The starting design is a three-helix minibinder of 65 residues, set against an S-protein homolog from the Euphorbiaceae. All structures and binding effects described here come from computer prediction, not from experiments.

Target: MVPTTKVHSSPSLLLLLILLLAIYHHRHHPVLARRPVETENEDGFCFKFRVHVINGLSSNANPLFLRCWSLDDDLGEHHLYIGGDFNFKFGLKVFGRTLFTCFFEWDNKNQHVDVFRDNVEANLCCDTQTCFWRAQDEGIFFSVDSQTWDKKFNWTSSVV

Starting design: DDELDDLLAELDRLIAEYGGSSSFAQRFLRYLERVGREGDRDAARRAIRRFKRYYREQAEERRRR

Backbone model:
């Protein structure tokens, strides 16, 4: 058994093979497979994204406090009432890593969440180019489409 | 064919100039592989132009003060 040498040493050759396959496939493939036009997303190449952070709590007695940042940008502090939606657009960094972090706090509960990592959410959210995070009484939930939600974090209590 | 030759020349220039992260490059290559399997030559050409422009914009921003 011979381990496959990675093409890391010759990206041009890999790209050439991809293009040749594309041309061959085009000649044998009907156009109907592309008929459903995607929404306004111009980019099938997912390198630009939007992240939403939503207050899905059950009460406004304690509104959601957010502070979000990256290595390059401070996105500031935000106070959200139920249904409030803090969101921001960005492109993946070519030089360096893309990482956005938010601090969530309401009542005596808090959590830090990496809401976007270029090797995690960038892959999960690629088809929609949109990631959704929602604070709920029982924790912090994630979705790629705002339809199906997955609990990712529990709250941490600031109990003395 | 001439369109293929032009596309390959653009890819060669892109790769020769590339000084960014391997993560970003791998995302671009993965996308090109997908559009290649679908036979969408125009999508591949558009992606190469957008990648090239985006790379240059970020390189210029990095250089300025």
């Amino acid at each position: 058994m011979v381990p496959t040498t990675k093409v890391h040493s010759s990206p041009s050759l890999l790209l050439l093979l991809i293009l040749l396959l594309a041309i061959y496939h085009h000649r044998h493939h009907p156009v109907l497979a592309r008929r459903p036009v995607e929404t306004e997303n111009e980019d099938g190449f997912c390198f630009k994204f939007r992240v939403h952070v939503i207050n899905g709590l059950s009460s406004n007695a304690n509104p959601l406090f957010l502070r979000c940042w990256s290595l390059d940008d401070d996105l500031g502090e935000h106070h959200l009432y139920i249904g409030g939606d803090f969101n921001f657009k960005f492109g993946l960094k070519v030089f360096g890593r893309t990482l956005f972090t938010c601090f969530f706090e309401w009542d005596n509960k808090n959590q830090h969440v990496d809401v976007f990592r270029d090797n995690v959410e960038a892959n999960l959210c690629c088809d929609t180019q949109t990631c959704f995070w929602r604070a709920q009484d029982e924790g912090i939930f994630f979705s790629v489409d705002s339809q199906t939600w997955d609990k990712k974090f529990n709250w941490t209590s600031s109990v003395v | 064919d001439d369109e293929l030759d032009d596309l390959l020349a653009e890819l060669d220039r892109l790769i020769a100039e590339y000084g960014g992260s391997s993560s970003f490059a791998q995302r671009f290559l993965r996308y090109l592989e997908r559009v290649g399997r679908e036979g969408d030559r125009d999508a591949a050409r558009r992606a190469i132009r957008r990648f090239k422009r985006y790379y240059r914009e970020q390189a210029e921003e990095r250089r300025r003060r």

The binder's second and third helices lie against target loops carrying Phe45, Phe47, Leu92, Val94 and Phe95. Binder Phe24, Phe28, Tyr31 and Tyr54 cover much of this oily surface, while its Arg50 forms a salt bridge with target Asp43. The first helix leans on the target's leucine-rich N-terminal stretch. Each mutant is made from the current lead, initially this design, and its edits are carried forward only if it outperforms that lead.

Binder Ser23, in helix 2, grazes target Asp118; Ala43 and Ala47, in helix 3, have no lasting contacts. In the model, do glutamate in place of Ser23, arginine in place of Ala43 and glutamate in place of Ala47 tighten or loosen the complex?

Result: They tighten the modelled complex, making this the current lead. Binder Arg43 meets target Asp43, and Glu47 rests on target Gly44 and hydrogen-bonds to the Phe45 backbone. Binder Arg50 trades its salt bridge for a bond to that backbone too. The longer side chains may gain enough to offset putting Glu23 near the like-charged target Asp118.

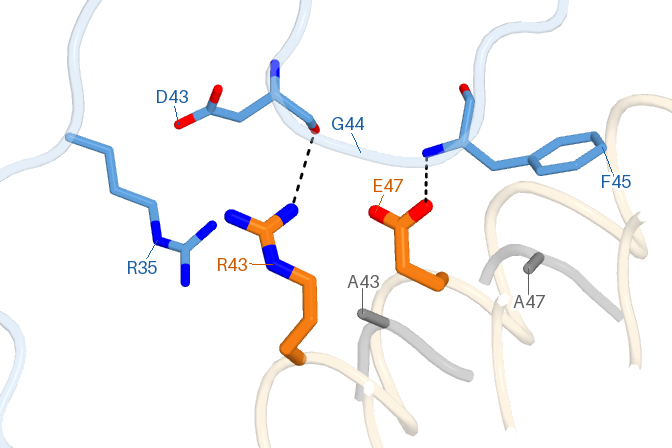
Glutamate in place of Ala47 and arginine in place of Ala43 near target Asp43, Gly44 and Phe45, with old side chains gray, new ones orange and target residues blue. The close-ups each come from a single predicted structure, whose polar contacts are dashed; the text goes by what most predictions agree on, which may be fewer bonds.

Binder Glu33, in helix 2, has no stable contact in the current lead. Is a version with serine in place of Glu33 predicted to bind better?

Result: No, they are on par in the prediction. Serine finds no partner either, so this side chain probably matters little.

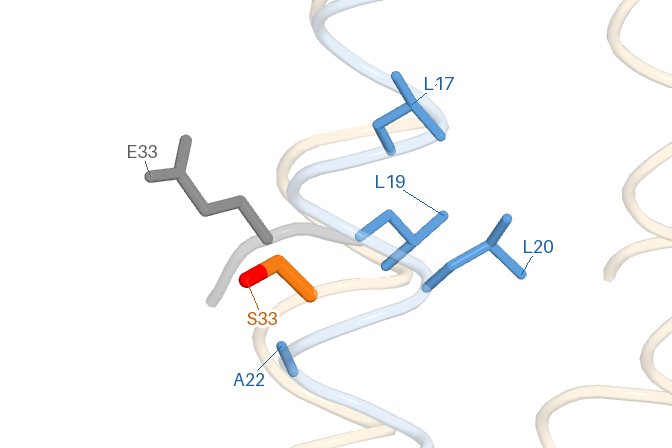
Serine in place of Glu33, with target Leu17, Leu19 and Leu20.

In helix 2, binder Phe28 lies against target Phe45, while Leu29 and Arg37 lack steady partners. How would you describe the impact of glutamate in place of Phe28, methionine in place of Leu29 and glycine in place of Arg37?

Result: Strongly negative, the model predicts, and no reliable binding arrangement emerges. A charge beside an aromatic ring is a plausible cause, though glycine may also weaken the helix.

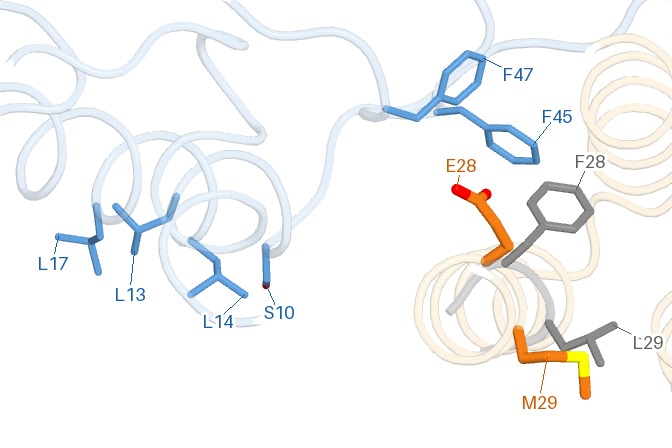
Methionine in place of Leu29 and glutamate in place of Phe28, with target Leu13, Leu17, Phe45 and Phe47.

Near the end of helix 3, binder Arg62 rests on target Phe95. Does alanine in place of Arg62 improve or worsen predicted binding?

Result: It worsens predicted binding. Alanine loses the contact, probably because it is too short to cover the ring as arginine does.

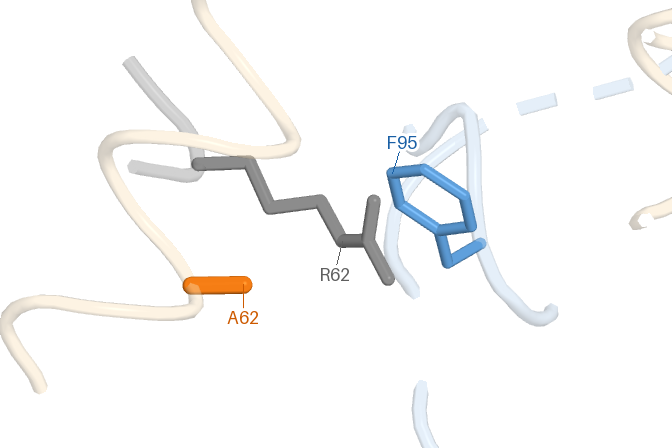
Alanine in place of Arg62, with target Phe95.

Binder Arg43 touches target Asp43; Leu32 and Arg37 hold no contacts. Does a mutant with isoleucine in place of Leu32, leucine in place of Arg37 and aspartate in place of Arg43 gain or lose affinity?

Result: It loses predicted affinity. None of the new residues engages the target. Putting an acid near target Asp43 may be responsible, but that edit is not tested alone.

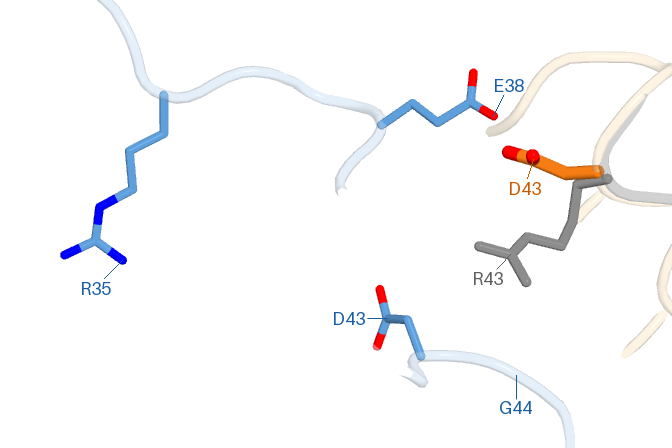
Aspartate in place of Arg43, with target Arg35, Glu38 and Asp43.

In helix 3, binder Gln58 hydrogen-bonds to the target's Val94 backbone and touches Val94 and Phe95; Arg62 also touches Phe95, and Arg46 is free. With histidine in place of Arg46, asparagine in place of Gln58 and phenylalanine in place of Arg62, should we expect improvement?

Result: No, expect a decline. Binder Phe62 still meets target Phe95, but Asn58 keeps only its contact with Val94. The shorter amide may be unable to reach the backbone.

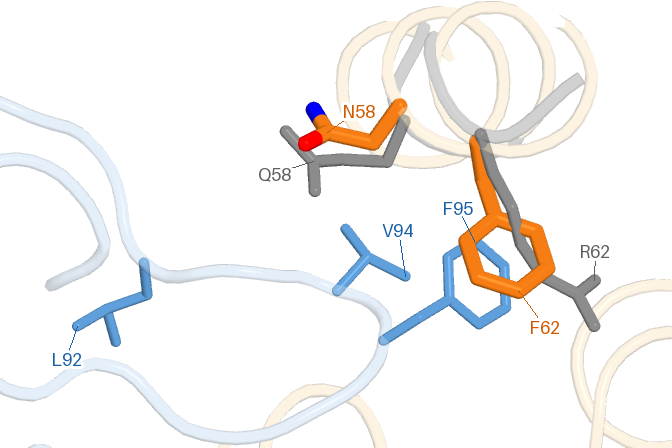
Asparagine in place of Gln58 and phenylalanine in place of Arg62, with target Leu92, Val94 and Phe95.

Binder Arg50, in helix 3, bonds to the target's Phe45 backbone and lies on Phe47. Does aspartate in place of Arg50 tighten or loosen the modelled complex?

Result: It greatly loosens the modelled complex. Both contacts vanish, and binder Phe51 slides from target Phe47 to Phe45. Aspartate lacks arginine's reach and hydrogen-bond donors, and may also be repelled by target Asp43.

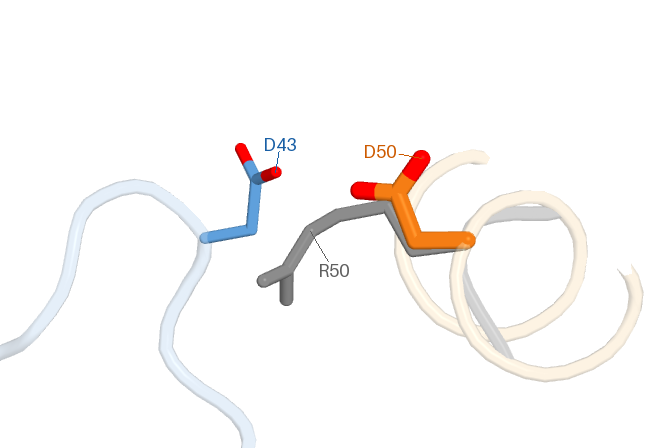
Aspartate in place of Arg50, with target Asp43.

Binder Phe28, Arg43 and Ala59 touch target Phe45, Asp43 and Phe95, respectively. Would leucine in place of Phe28, lysine in place of Arg43 and serine in place of Ala59 make a better binder?

Result: No, a much poorer one is predicted. Leu28 still reaches target Phe45, but Lys43 has no partner and Ser59 only brushes target Phe95. Binder Arg50 also loses its backbone bond. Several modest losses may be adding up.

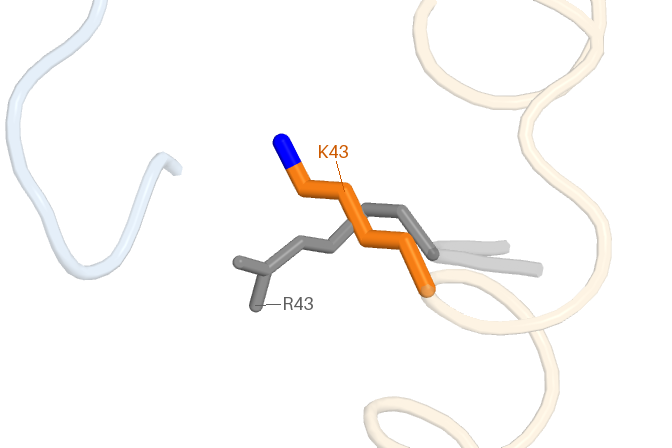
Lysine in place of Arg43, with no target residue near enough to draw.

In helix 2, binder Arg27 contacts target Phe45 and Ala122, and Tyr31 covers target Gly44 and Phe45; Arg41, in helix 3, is unengaged. What is the impact of proline in place of Arg27, glutamate in place of Tyr31 and lysine in place of Arg41?

Result: Strongly negative in the prediction, which cannot place the binder with confidence. Proline likely distorts the helix, and glutamate removes an aromatic contact; either could suffice.

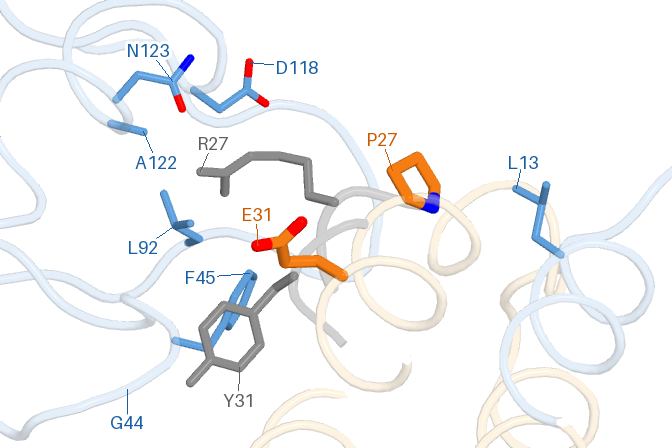
Proline in place of Arg27 and glutamate in place of Tyr31, overlaid on the current lead's pose near target Gly44, Phe45 and Ala122.

Binder Gln58 bonds to the target's Val94 backbone, whereas Leu32 and Arg46 have no steady contacts. Do lysine in place of Leu32, aspartate in place of Arg46 and isoleucine in place of Gln58 improve or worsen binding?

Result: They greatly worsen predicted binding. Ile58 touches target Val94 and Phe95 but has no side-chain group for hydrogen bonding; Lys32 and Asp46 find no partners. Binder Phe24, Arg50 and Tyr54 also lose contacts, so the damage may extend beyond that bond.

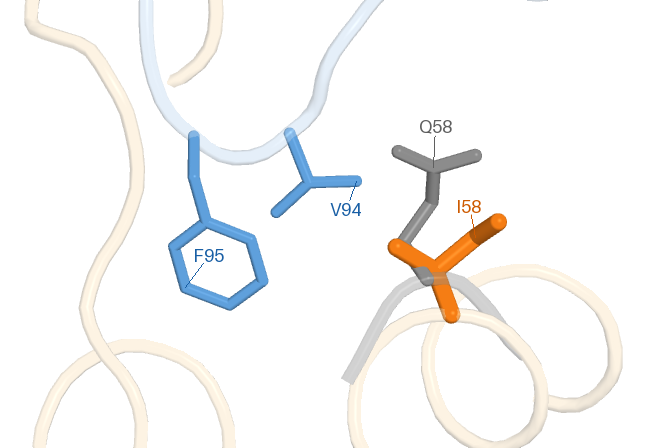
Isoleucine in place of Gln58, with target Val94 and Phe95.

Early in helix 2, binder Phe24 nestles among target Phe45, Phe47, Leu92 and Val94. Does a mutant with proline in place of Phe24 gain or lose affinity?

Result: It loses predicted affinity. Proline merely skims target Lys93, apparently leaving the hydrophobic cluster unfilled.

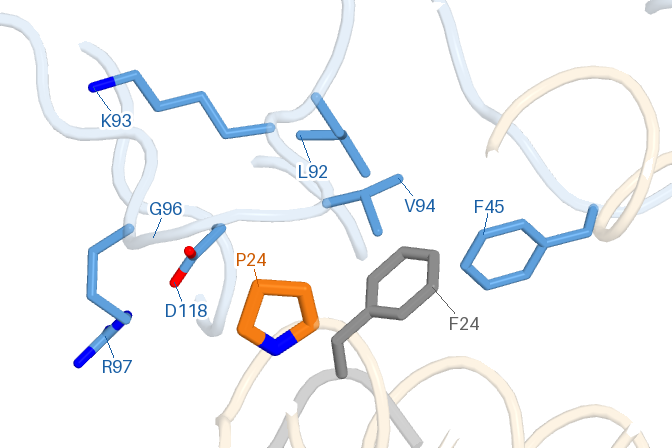
Proline in place of Phe24, with target Phe45, Leu92, Lys93 and Val94.

Binder Arg27 lies against target Phe45 and Ala122. If we introduce phenylalanine in place of Arg27, should we expect improvement?

Result: Yes, improvement is expected, and this becomes the current lead. The ring keeps both contacts and adds target Cys46, Leu92, Asn123 and Cys126. This largely nonpolar site between the loops and a target helix probably suits a ring better than a charge.

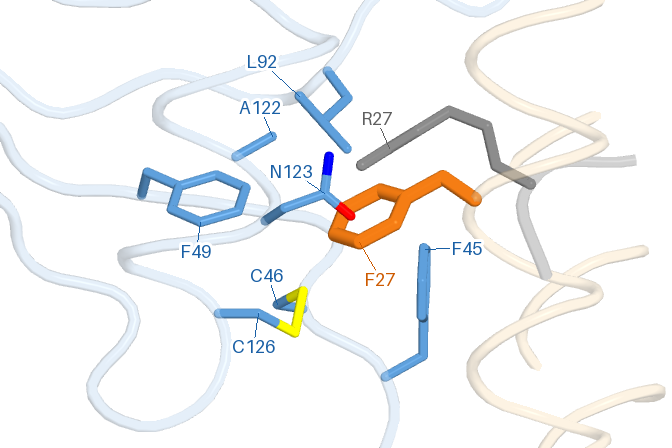
Phenylalanine in place of Arg27, with target Phe45, Cys46, Leu92, Ala122, Asn123 and Cys126.

Binder Phe24 now touches target Phe47, Leu92 and Val94. Does leucine in place of Phe24 tighten or loosen the modelled complex?

Result: It loosens the modelled complex greatly, leaving no dependable arrangement. In this background, the smaller side chain may not fill the space well enough.

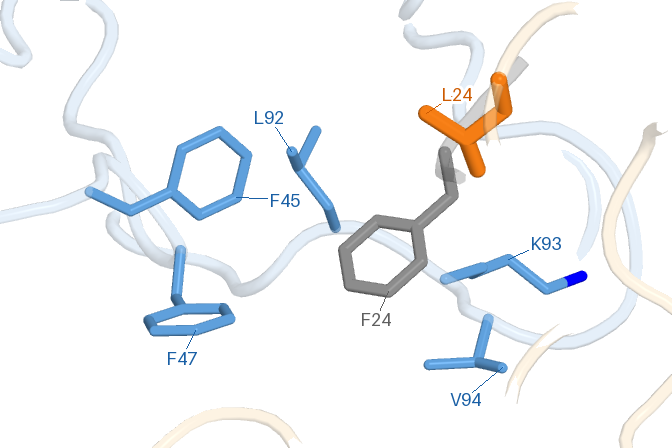
Leucine in place of Phe24, overlaid on the current lead's pose near target Phe47, Leu92 and Val94.

Binder Gln26, in helix 2, has no lasting target contact. Is a version with glutamate in place of Gln26 a better binder?

Result: No, it is predicted to be much poorer. Glutamate has no steady partner either, so its contacts do not explain the drop. The binder does shift, and its Arg50 loses the bond to the target's Phe45 backbone.

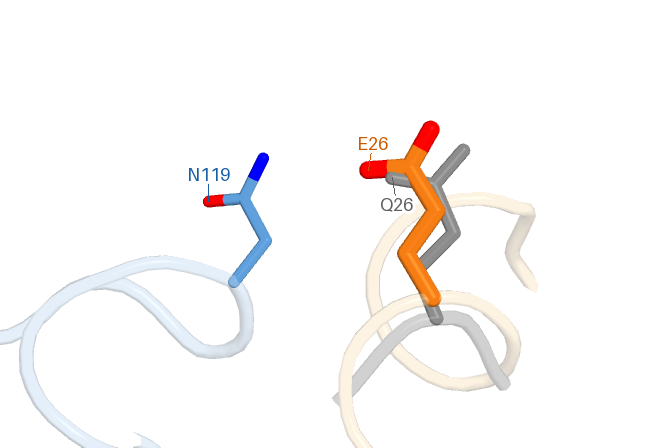
Glutamate in place of Gln26, with target Asn119.

Binder Ala16, in helix 1, is free; Ser21, in the following loop, bonds backbone to backbone with target Val94; and Phe24 sits among target Phe47, Leu92 and Val94. What is the impact of arginine in place of Ala16, asparagine in place of Ser21 and leucine in place of Phe24?

Result: Strongly negative by prediction, with no convincing complex. Leucine alone has the same effect on this lead, so it may account for the whole loss.

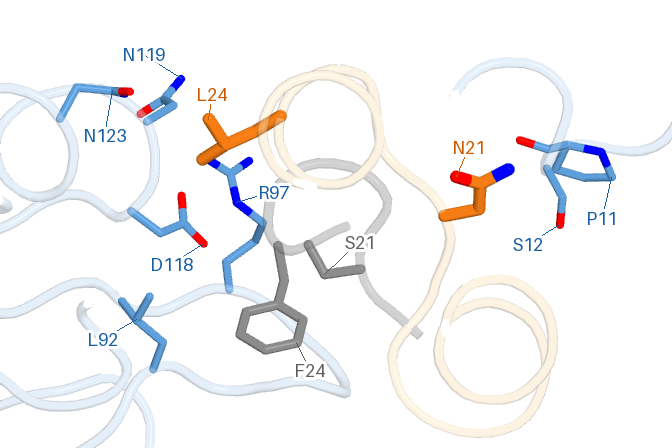
Leucine in place of Phe24 and asparagine in place of Ser21, overlaid on the current lead's pose near target Leu92, Arg97 and Asp118.

Binder Ser21 has its backbone bond to target Val94; in helix 2, Ala25 is free and Glu38 grazes target Leu32. Do asparagine in place of Ser21, serine in place of Ala25 and arginine in place of Glu38 improve or worsen binding?

Result: They improve predicted binding, and the mutant becomes the current lead. The binder repositions, with Asn21 lightly touching target Ser10 and Leu13, Ser25 brushing Leu13, and Arg38 unengaged. These faint contacts do not explain the gain.

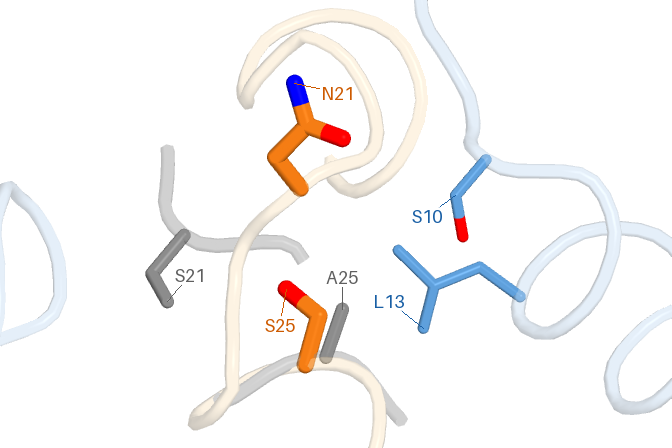
Asparagine in place of Ser21 and serine in place of Ala25, with target Ser10 and Leu13.

Binder Ile15, in helix 1, skims target Ser9 and Leu13; Tyr31 covers target Gly44 and Phe45; and Gln58 now bonds to the target's Leu92 and Val94 backbones. With valine in place of Ile15, leucine in place of Tyr31 and lysine in place of Gln58, is affinity gained or lost?

Result: Much predicted affinity is lost, and the binder's placement becomes uncertain. Losing the tyrosine ring or the glutamine amide could each be responsible.

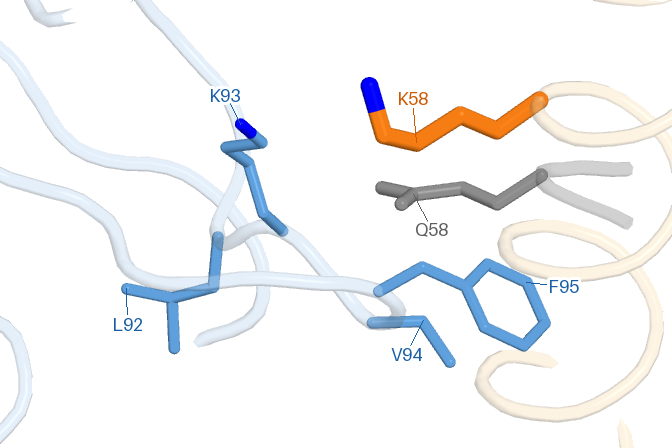
Lysine in place of Gln58, overlaid on the current lead's pose near target Leu92, Lys93, Val94 and Phe95.

In helix 1, binder Asp12 touches target Leu17 and Tyr18 touches target Phe95, while Phe24 meets target Phe47, Leu92 and Val94. With lysine in place of Asp12, glutamate in place of Tyr18 and leucine in place of Phe24, should we expect improvement?

Result: No, expect no meaningful change. Lys12 disengages and Glu18 hardly reaches target Phe95, but Leu24 settles against target Phe45, Leu92 and Val94. Binder Asn21 gains hydrogen bonds to target Asp118 and the Val94 and Gly96 backbones, which may compensate. Leucine's cost thus seems to depend on its surroundings.

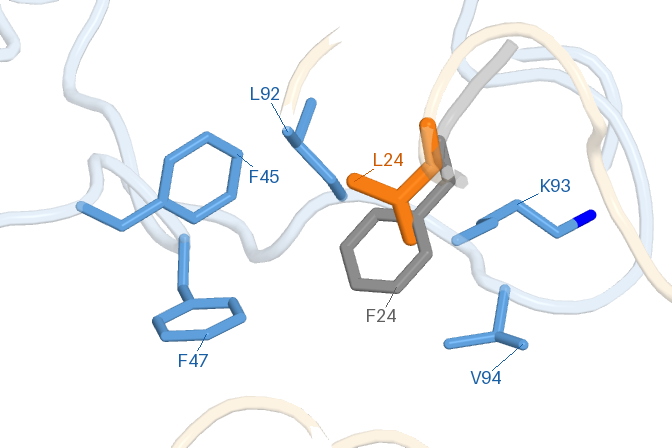
Leucine in place of Phe24, with target Phe45, Phe47, Leu92 and Val94.

The best design overall is the current lead, carrying binder Asn21, Glu23, Ser25, Phe27, Arg38, Arg43 and Glu47. It is predicted to bind far better than the starting design, with a confidently modelled interface.

Final design: DDELDDLLAELDRLIAEYGGNSEFSQFFLRYLERVGRRGDRDRARREIRRFKRYYREQAEERRRR

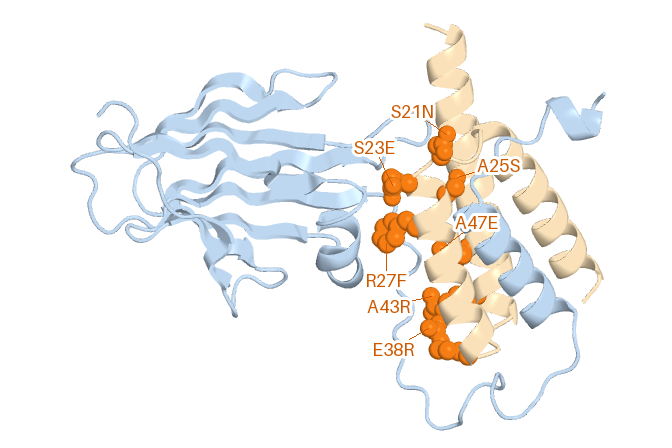
The final complex, with the target pale blue, the binder pale orange and side chains that differ from the start shown as orange spheres.

The predictions favor aromatic cover for the target's hydrophobic loops. Binder Phe27 fills the site around target Phe45, Leu92 and Ala122, and Phe24 is the safest choice beside target Phe47 and Val94. Binder Phe28, Tyr31, Phe51 and Tyr54 complete this surface, although their individual contributions are not isolated. Binder Leu8, Leu29 and Leu32 also lie along the target's leucine-rich helix.

At the edges, the predictions favor long polar side chains: binder Arg50 bonding to the target's Phe45 backbone and Arg62 covering target Phe95. Evidence from combined edits also supports binder Gln58 and Glu47 for backbone bonds, and Arg43, which ends up in a salt bridge with target Glu42. The models disfavor acids at binder positions 26 and 50, proline at 24 and alanine at 62, and probably also proline at 27 and acids at 28, 31 and 43.